Scientist: The target is an NlpC/P60 domain-containing protein from Sphingomonadales.

Target sequence: MSVVAAAALRAVGTRFRLHGRGADGLDCVGLVALALQAGGHRGVVPTGYALRGGDVAMLDRMLVRVVGAAEPGDVLLMAVGPGQFHLGIRTAGGFVHADAGLRRVVERPGMPPWPLIGVWRMET

Starting minibinder: MDAELMAEAEKRGLRGKTATYEPFTEPPDNREYVLIEFDDGENIVVPASEFEEFVRRYKIRIR

The two are predicted to dock like this:
């Protein structure tokens, strides 16, 4: 199992908190940062909300853009409305994301129901 | 008001506390929410449509 995917799965149940970056709460950016750091990410992790605005260049600087199918541990950028984007971590059973409506980090089975803008993977 | 929200407020003892708040919109549902940050370090996120009722029910003092 990917270390990144495993860290995302361990975060399931964590309270949703806008600006949250730790065990007392996470948002979608905080979840991705936590999972990448657990996976040994060597560079600067996402700390701002440019990613939710679709800043693909930031992801390209931090990670490797995936050309094929998403695999466990991959970062997913999803289009969820006009100018609105969402982040998640691919897992073997689906994907993990921070859901404000459910007030927590959850795993949803299967591929995301929203259009994928792209998939990124941490360098080995 | 959502039963999970009410249960969380009771479990965490939020009644009567002083707080600030920050409205926000959040993916993936793009709905409006309010982050309520209590002076003792607690916090909770509520749907914007339930914010006024939540504050009134639990007698939260907005500063």
């Amino acid at each position: 199992m990917s270390v990144v995917a495993a860290a995302a799965l361990r975060a399931v149940g964590t309270r949703f908190r806008l600006h949250g970056r730790g065990a007392d709460g996470l948002d979608c950016v905080g979840l991705v940062a936590l999972a990448l750091q657990a996976g040994g990410h060597r560079g600067v992790v996402p700390t701002g909300y440019a990613l939710r605005g679709g800043d693909v260049a930031m992801l390209d600087r931090m990670l490797v853009r995936v050309v094929g199918a998403a695999e466990p541990g991959d970062v997913l950028l999803m289009a969820v409305g006009p100018g609105q984007f969402h982040l998640g971590i691919r897992t073997a059973g689906g994907f993990v994301h921070a859901d404000a409506g459910l007030r927590r980090v959850v795993e949803r089975p299967g591929m995301p129901p929203w259009p994928l803008i792209g998939v990124w993977r941490m360098e080995t | 008001m959502d039963a999970e929200l009410m249960a969380e407020a009771e479990k965490r003892g939020l009644r009567g506390k002083t707080a600030t708040y920050e409205p926000f919109t959040e993916p993936p549902d793009n709905r409006e929410y309010v982050l309520i940050e209590f002076d003792d370090g607690e916090n909770i996120v509520v749907p914007a449509s339930e914010f006024e009722e939540f504050v009134r029910r639990y007698k939260i003092r907005i500063r």

Colleague: Every structure and binding outcome here comes from computation, not from experiment.

Scientist: The first mutant is L35->D, in the binder's second strand. What happens?

Colleague: The leucine only grazes target R17 and L18. The substitution is predicted to strengthen binding greatly, and this becomes the working design. The aspartate rests against L18 and hydrogen-bonds to its backbone, while binder G41 and E42 gain backbone hydrogen bonds to target R17. A short polar side chain probably helps seat the binder against this loop.

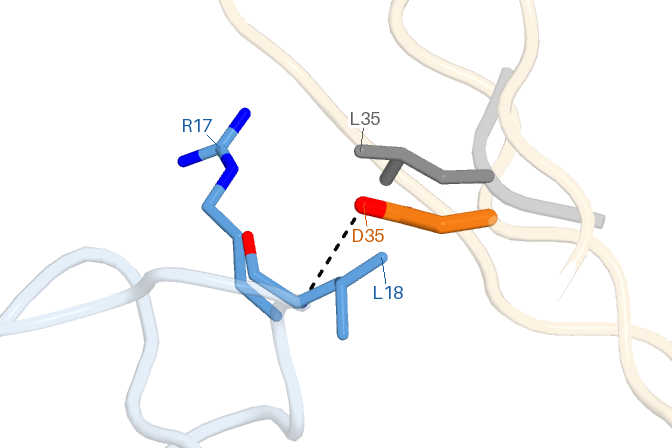
L35->D near target R17 and L18, with the old side chain gray, the new one orange and target residues blue. Throughout, dashed lines are the polar contacts of just the one model drawn; the discussion ignores those that don't recur across predictions.

Scientist: What about E26->L, in the first strand?

Colleague: The glutamate lies against target F16 and A100 and forms a salt bridge with R52. Predicted affinity decreases sharply, so the mutant is dropped. Leucine finds no lasting partner, binder P27 leaves target F85, and binder N43 loses a hydrogen bond to target R15. This spot may need a polar group.

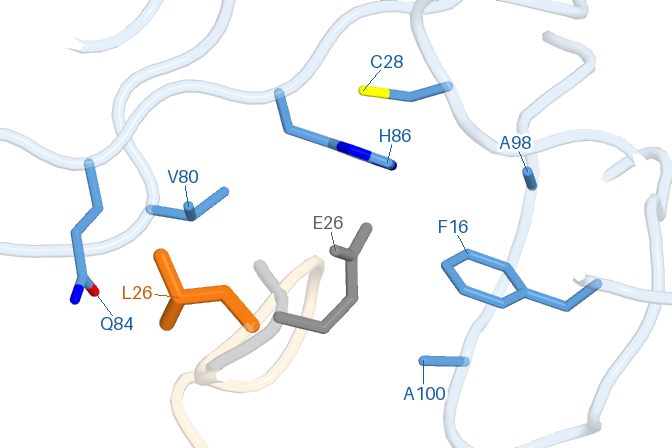
E26->L, with target residues including F16, H86 and A100.

Scientist: And P47->L, in the third strand?

Colleague: The proline makes no consistent contact with the target. Leucine is expected to help, and it joins the working design. It has no stable contact either, and binder E8 loses its salt bridge to target R103, so the contacts don't explain the gain.

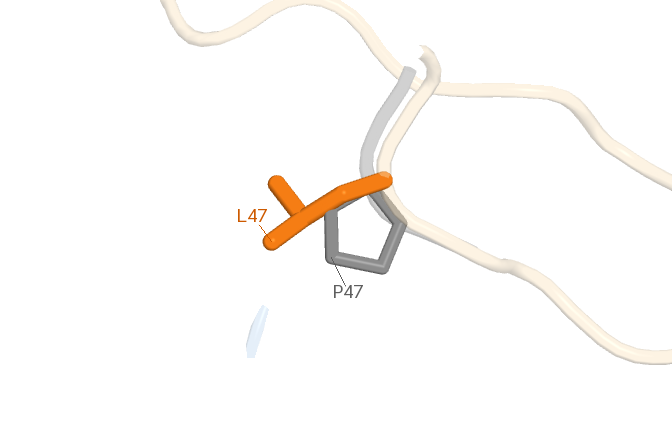
P47->L, with no target residue near enough to draw.

Scientist: What does E22->D do in the first strand?

Colleague: The glutamate touches target L18 and hydrogen-bonds to H19. Shortening it leaves predicted affinity about the same, and the working design keeps E22. Aspartate only brushes L18 and lacks the H19 bond, which suggests that bond contributes little.

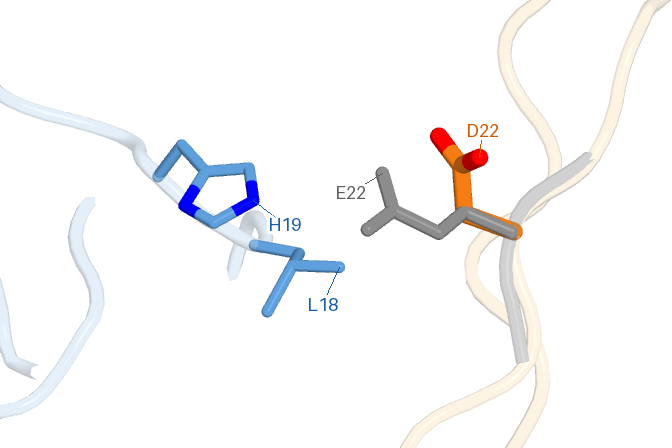
E22->D beside target L18 and H19.

Scientist: How do T25->V and E26->S fare together, in the same strand?

Colleague: Binder T25 has no regular partner in the working design, while E26 still meets target F16, A100 and R52. The pair is computed to be favorable, and both are carried forward. Valine skims target Y49 and serine hydrogen-bonds to it, although binder Y33 loses its bond to the target G101 backbone. Serine may supply a replacement polar contact that leucine could not, but neither substitution can be credited alone.

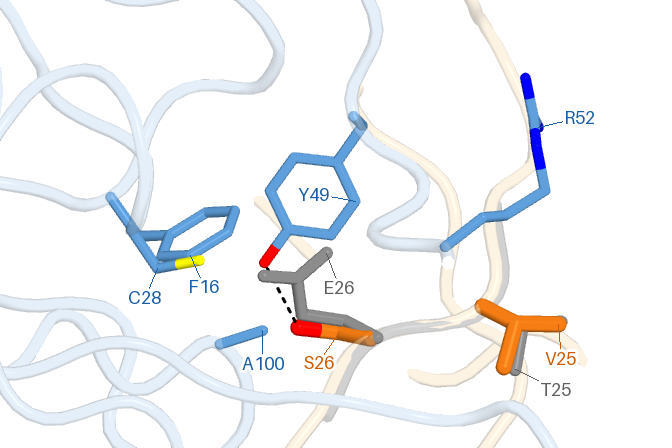
T25->V and E26->S, with target residues including F16, Y49 and R52.

Scientist: What about P28->I, in the loop after that strand?

Colleague: The proline nestles against target H86, H97 and W114. Isoleucine is expected to hurt badly, so proline stays. The mutant has no reliably predicted placement, leaving no contacts to interpret. Proline's ring may both fit those aromatic side chains and hold the loop in shape.

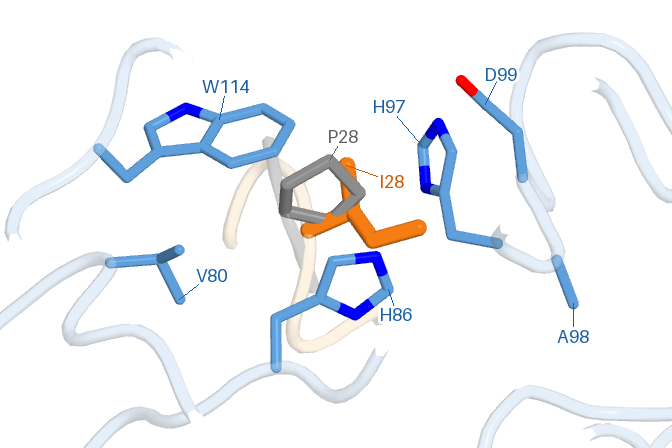
P28->I overlaid on the earlier design's pose, near target H86, H97 and W114.

Scientist: And N43->D, in the third strand?

Colleague: The asparagine hydrogen-bonds to target R15 and the F16 backbone, and lies along R17. Aspartate is predicted to weaken binding greatly and is rejected. It forms salt bridges with both arginines, and binder Y33 regains its bond to target G101. However, the F16 bond goes, as do binder D35's bond to target L18 and binder E42's links to target R15 and R17. Asparagine's amide can donate a hydrogen bond, which probably matters more here than matching charges.

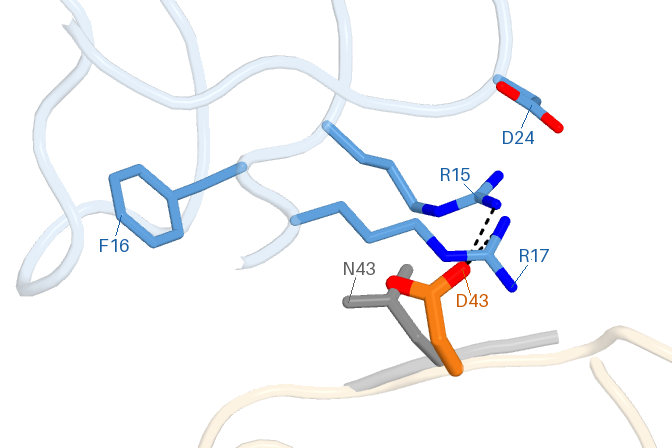
N43->D among target R15, F16, R17 and D24.

Scientist: Back in the first strand, what does F24->V do?

Colleague: The phenylalanine contacts target F16, L18 and A100. Valine is computed to be strongly unfavorable, so F24 remains. Of those partners it keeps only F16. Binder P28 and V45 gain contacts, but P27 loses target F85 and H86, and binder N30 loses its hydrogen bond to the target V80 backbone. Valine seems too small to span this hydrophobic patch.

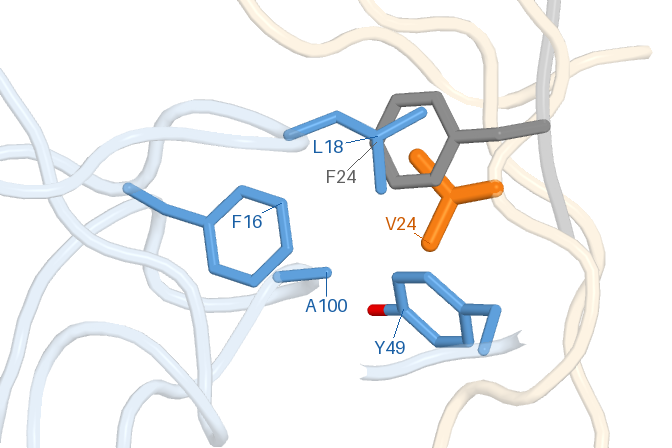
F24->V with target F16, L18, Y49 and A100.

Scientist: How about I44->W, in the third strand?

Colleague: The isoleucine just reaches target R103. With tryptophan, predicted affinity decreases steeply, and the working design is unchanged. The new ring leans on R103 and binder V25 meets target Q84, but binder N30 lets go of target V80 and Q84. The added bulk may shift how the binder sits.

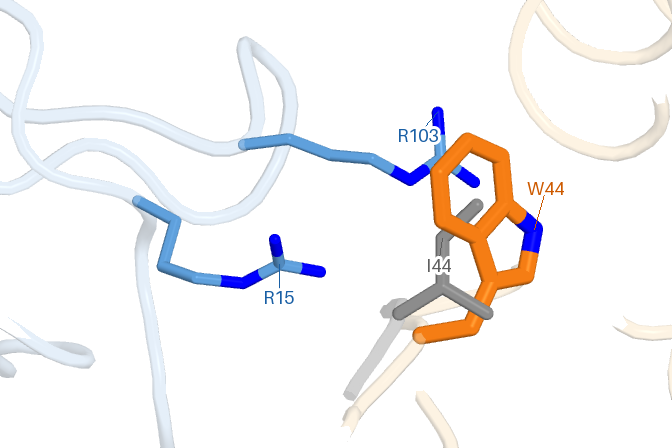
I44->W near target R15 and R103.

Scientist: What if E22->D is paired with N43->S?

Colleague: Binder E22 meets target L18 and H19, and binder N43 engages target R15, F16 and R17. The pair is predicted to be harmful and is set aside. Aspartate touches L18 without bonding to H19, while serine contacts and hydrogen-bonds to R17 alone. Binder D35 and E42 also lose their hydrogen bonds to that loop. Since E22->D was neutral in an earlier working design, serine is the likelier cause, perhaps being too short to replace the amide.

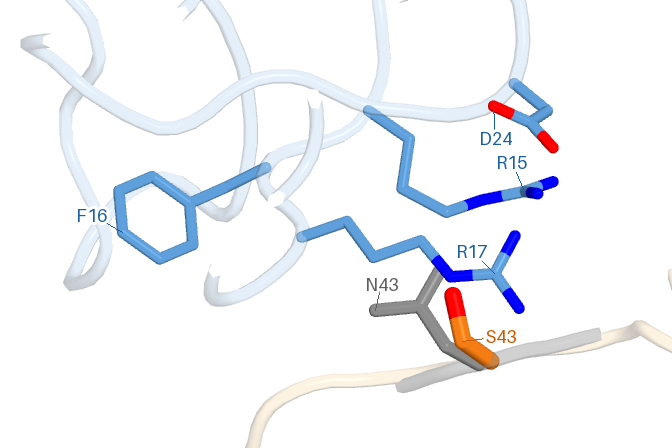
N43->S with target R15, F16, R17 and D24.

Scientist: And E22->F together with the loop substitution P27->I?

Colleague: E22 has those same partners, and the proline sits against target Y49, F85 and H86. This mutant is expected to hurt considerably and isn't kept. Phenylalanine hardly reaches target L18. Isoleucine retains F85 and H86 but trades Y49 for target V80 and Q84, which binder N30 loses. It may displace N30, though this pair alone cannot separate the two effects.

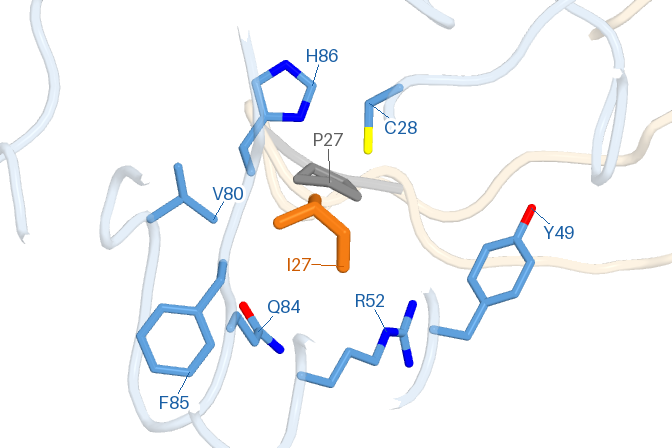
P27->I, with target residues including Y49, V80, Q84, F85 and H86.

Scientist: What does Y33->W do in the second strand?

Colleague: The tyrosine covers target A100 and G101. Tryptophan is predicted to weaken binding substantially, so tyrosine stays. The larger ring covers the same residues, but binder P27 loses target F85, binder P28 loses target H97, and binder E42 loses its bond to target R17. Making room for it may disturb the wider fit.

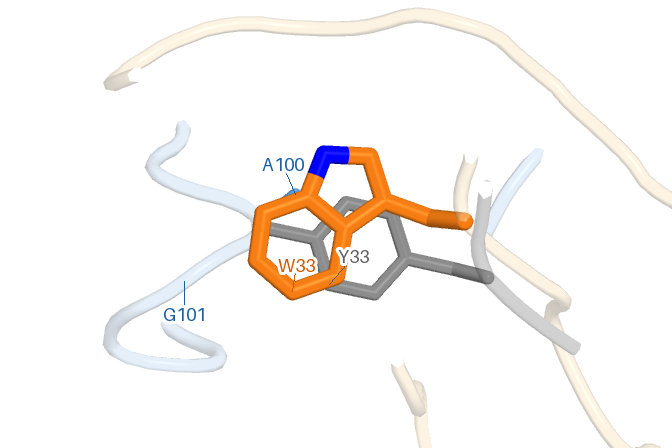
Y33->W beside target A100 and G101.

Scientist: And D35->V, in that same strand?

Colleague: The aspartate touches target L18 and bonds to its backbone. Valine is computed to be highly unfavorable and is discarded. No trustworthy bound arrangement emerges. Like the original leucine, its side chain cannot accept a hydrogen bond, which supports the idea that this bond matters.

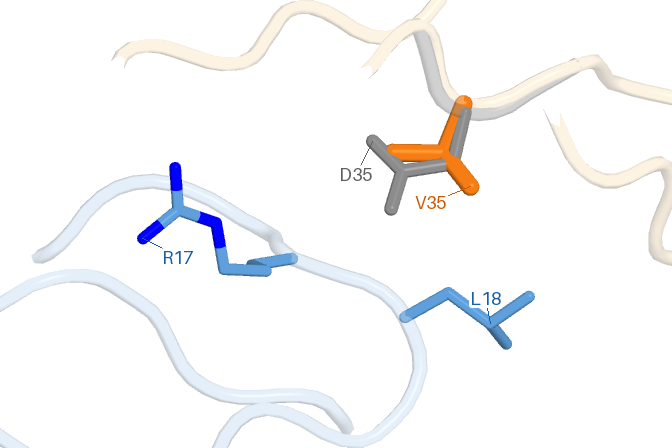
D35->V overlaid on the earlier design's pose, with target R17 and L18.

Scientist: How does F24->W fare with E42->H, in the third strand?

Colleague: Binder F24 spans target F16, L18 and A100. Binder E42 makes a salt bridge to target R15 and a backbone hydrogen bond to R17. The pair is predicted to be harmless but offers no clear gain, so it isn't adopted. Tryptophan keeps phenylalanine's partners, and histidine hydrogen-bonds to R15 without the R17 link. Both seem adequate stand-ins, although opposing effects could cancel.

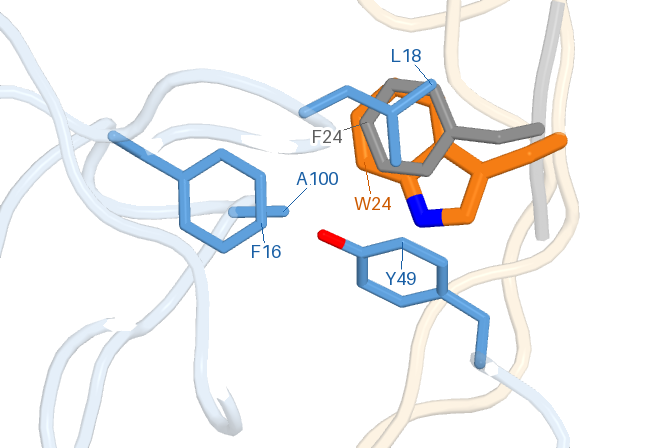
F24->W with target F16, L18, Y49 and A100.

Scientist: What about P27->I by itself?

Colleague: Again the proline starts against target Y49, F85 and H86. Predicted affinity decreases markedly, and proline is retained. Isoleucine exchanges Y49 for target V80, and binder N30 again loses target V80 and Q84. This substitution could therefore account for the earlier pair's result without E22->F.

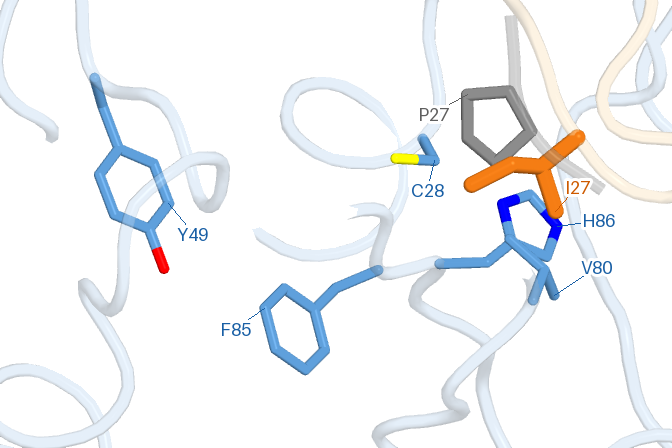
P27->I near target Y49, V80, F85 and H86.

Scientist: And P27->Y?

Colleague: It replaces the same proline contacts. Tyrosine is predicted to be very harmful and is left out. It lies against target V80 and Q84, hydrogen-bonding to the latter, and binder P28 gains a backbone bond to target W114. Yet binder N30 again loses its partners. Both larger replacements appear to intrude on its place, and both give up proline's rigidity.

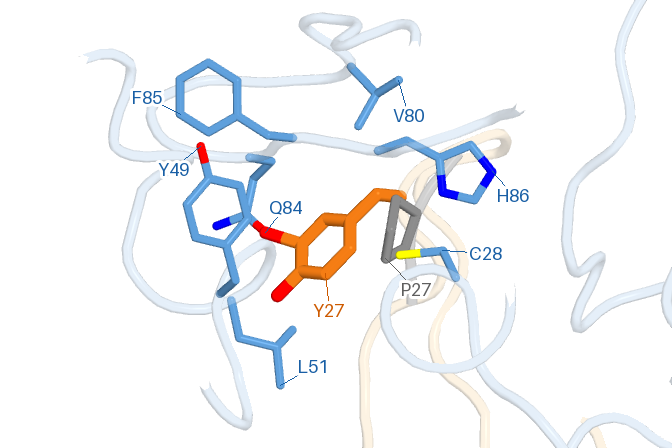
P27->Y, with target residues including Y49, V80 and Q84.

Scientist: What happens with L5->Y in the first helix and V45->A in the third strand?

Colleague: The leucine rests on target R103 and the valine on target F16. Together the substitutions are expected to hurt greatly, and neither is kept. Tyrosine maintains the R103 contact, while alanine leaves F16 and only grazes R103. Binder E4 and P28 gain interactions, but binder P27, N30 and D35 lose some. Uncovering F16 may be costly, though neither substitution is isolated.

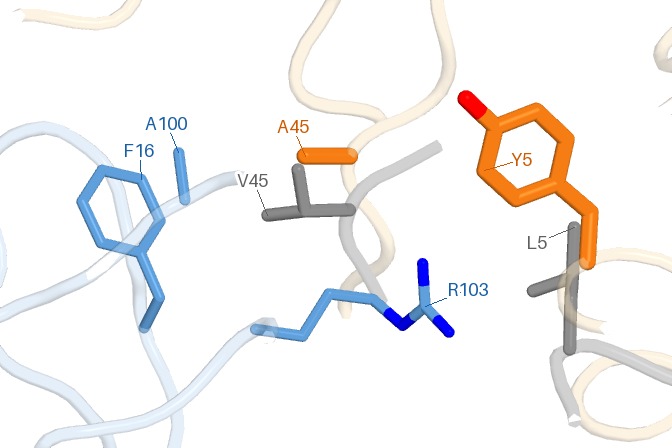
L5->Y and V45->A with target F16, A100 and R103.

Scientist: Which design comes out best overall?

Colleague: The one carrying L35->D, P47->L, T25->V and E26->S. Its interface is confidently modelled, and its predicted binding is far stronger than at the start.

Final sequence: MDAELMAEAEKRGLRGKTATYEPFVSPPDNREYVDIEFDDGENIVVLASEFEEFVRRYKIRIR

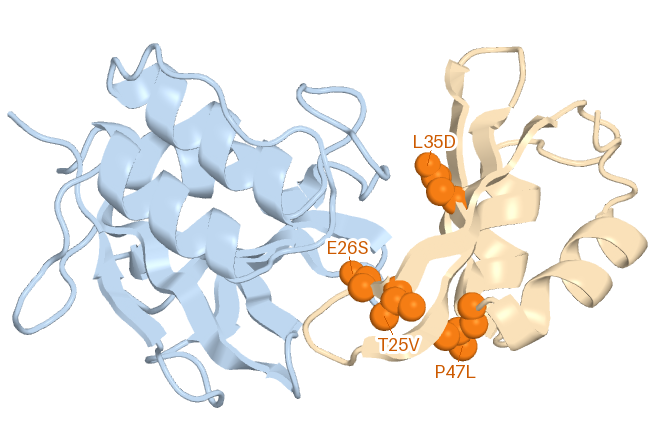
The final complex, with the target pale blue, the binder pale orange and side chains that differ from the start as orange spheres.

Scientist: So what does this target want from a binder?

Colleague: Along the target loop from R15 to L18, the predictions favor well-placed hydrogen bonds, using aspartate at binder position 35 and asparagine at 43, supported by the backbone of 41 and 42. The target's F16, L18 and A100 patch suits a large aromatic at binder 24, with valine at 45 and tyrosine at 33 alongside.

They also favor prolines at binder 27 and 28 against the rings of target Y49, F85, H86, H97 and W114, leaving binder N30 free to reach target V80 and Q84. Serine at binder 26 is favored together with valine at 25, as is leucine at 47, for unclear reasons.

The predictions argue against replacing either loop proline, putting aliphatic side chains at binder 26 or 35, shrinking 24, or placing tryptophan at 33 or 44. Even new salt bridges, as at 43, can be a poor trade when hydrogen bonds to the target's backbone are lost.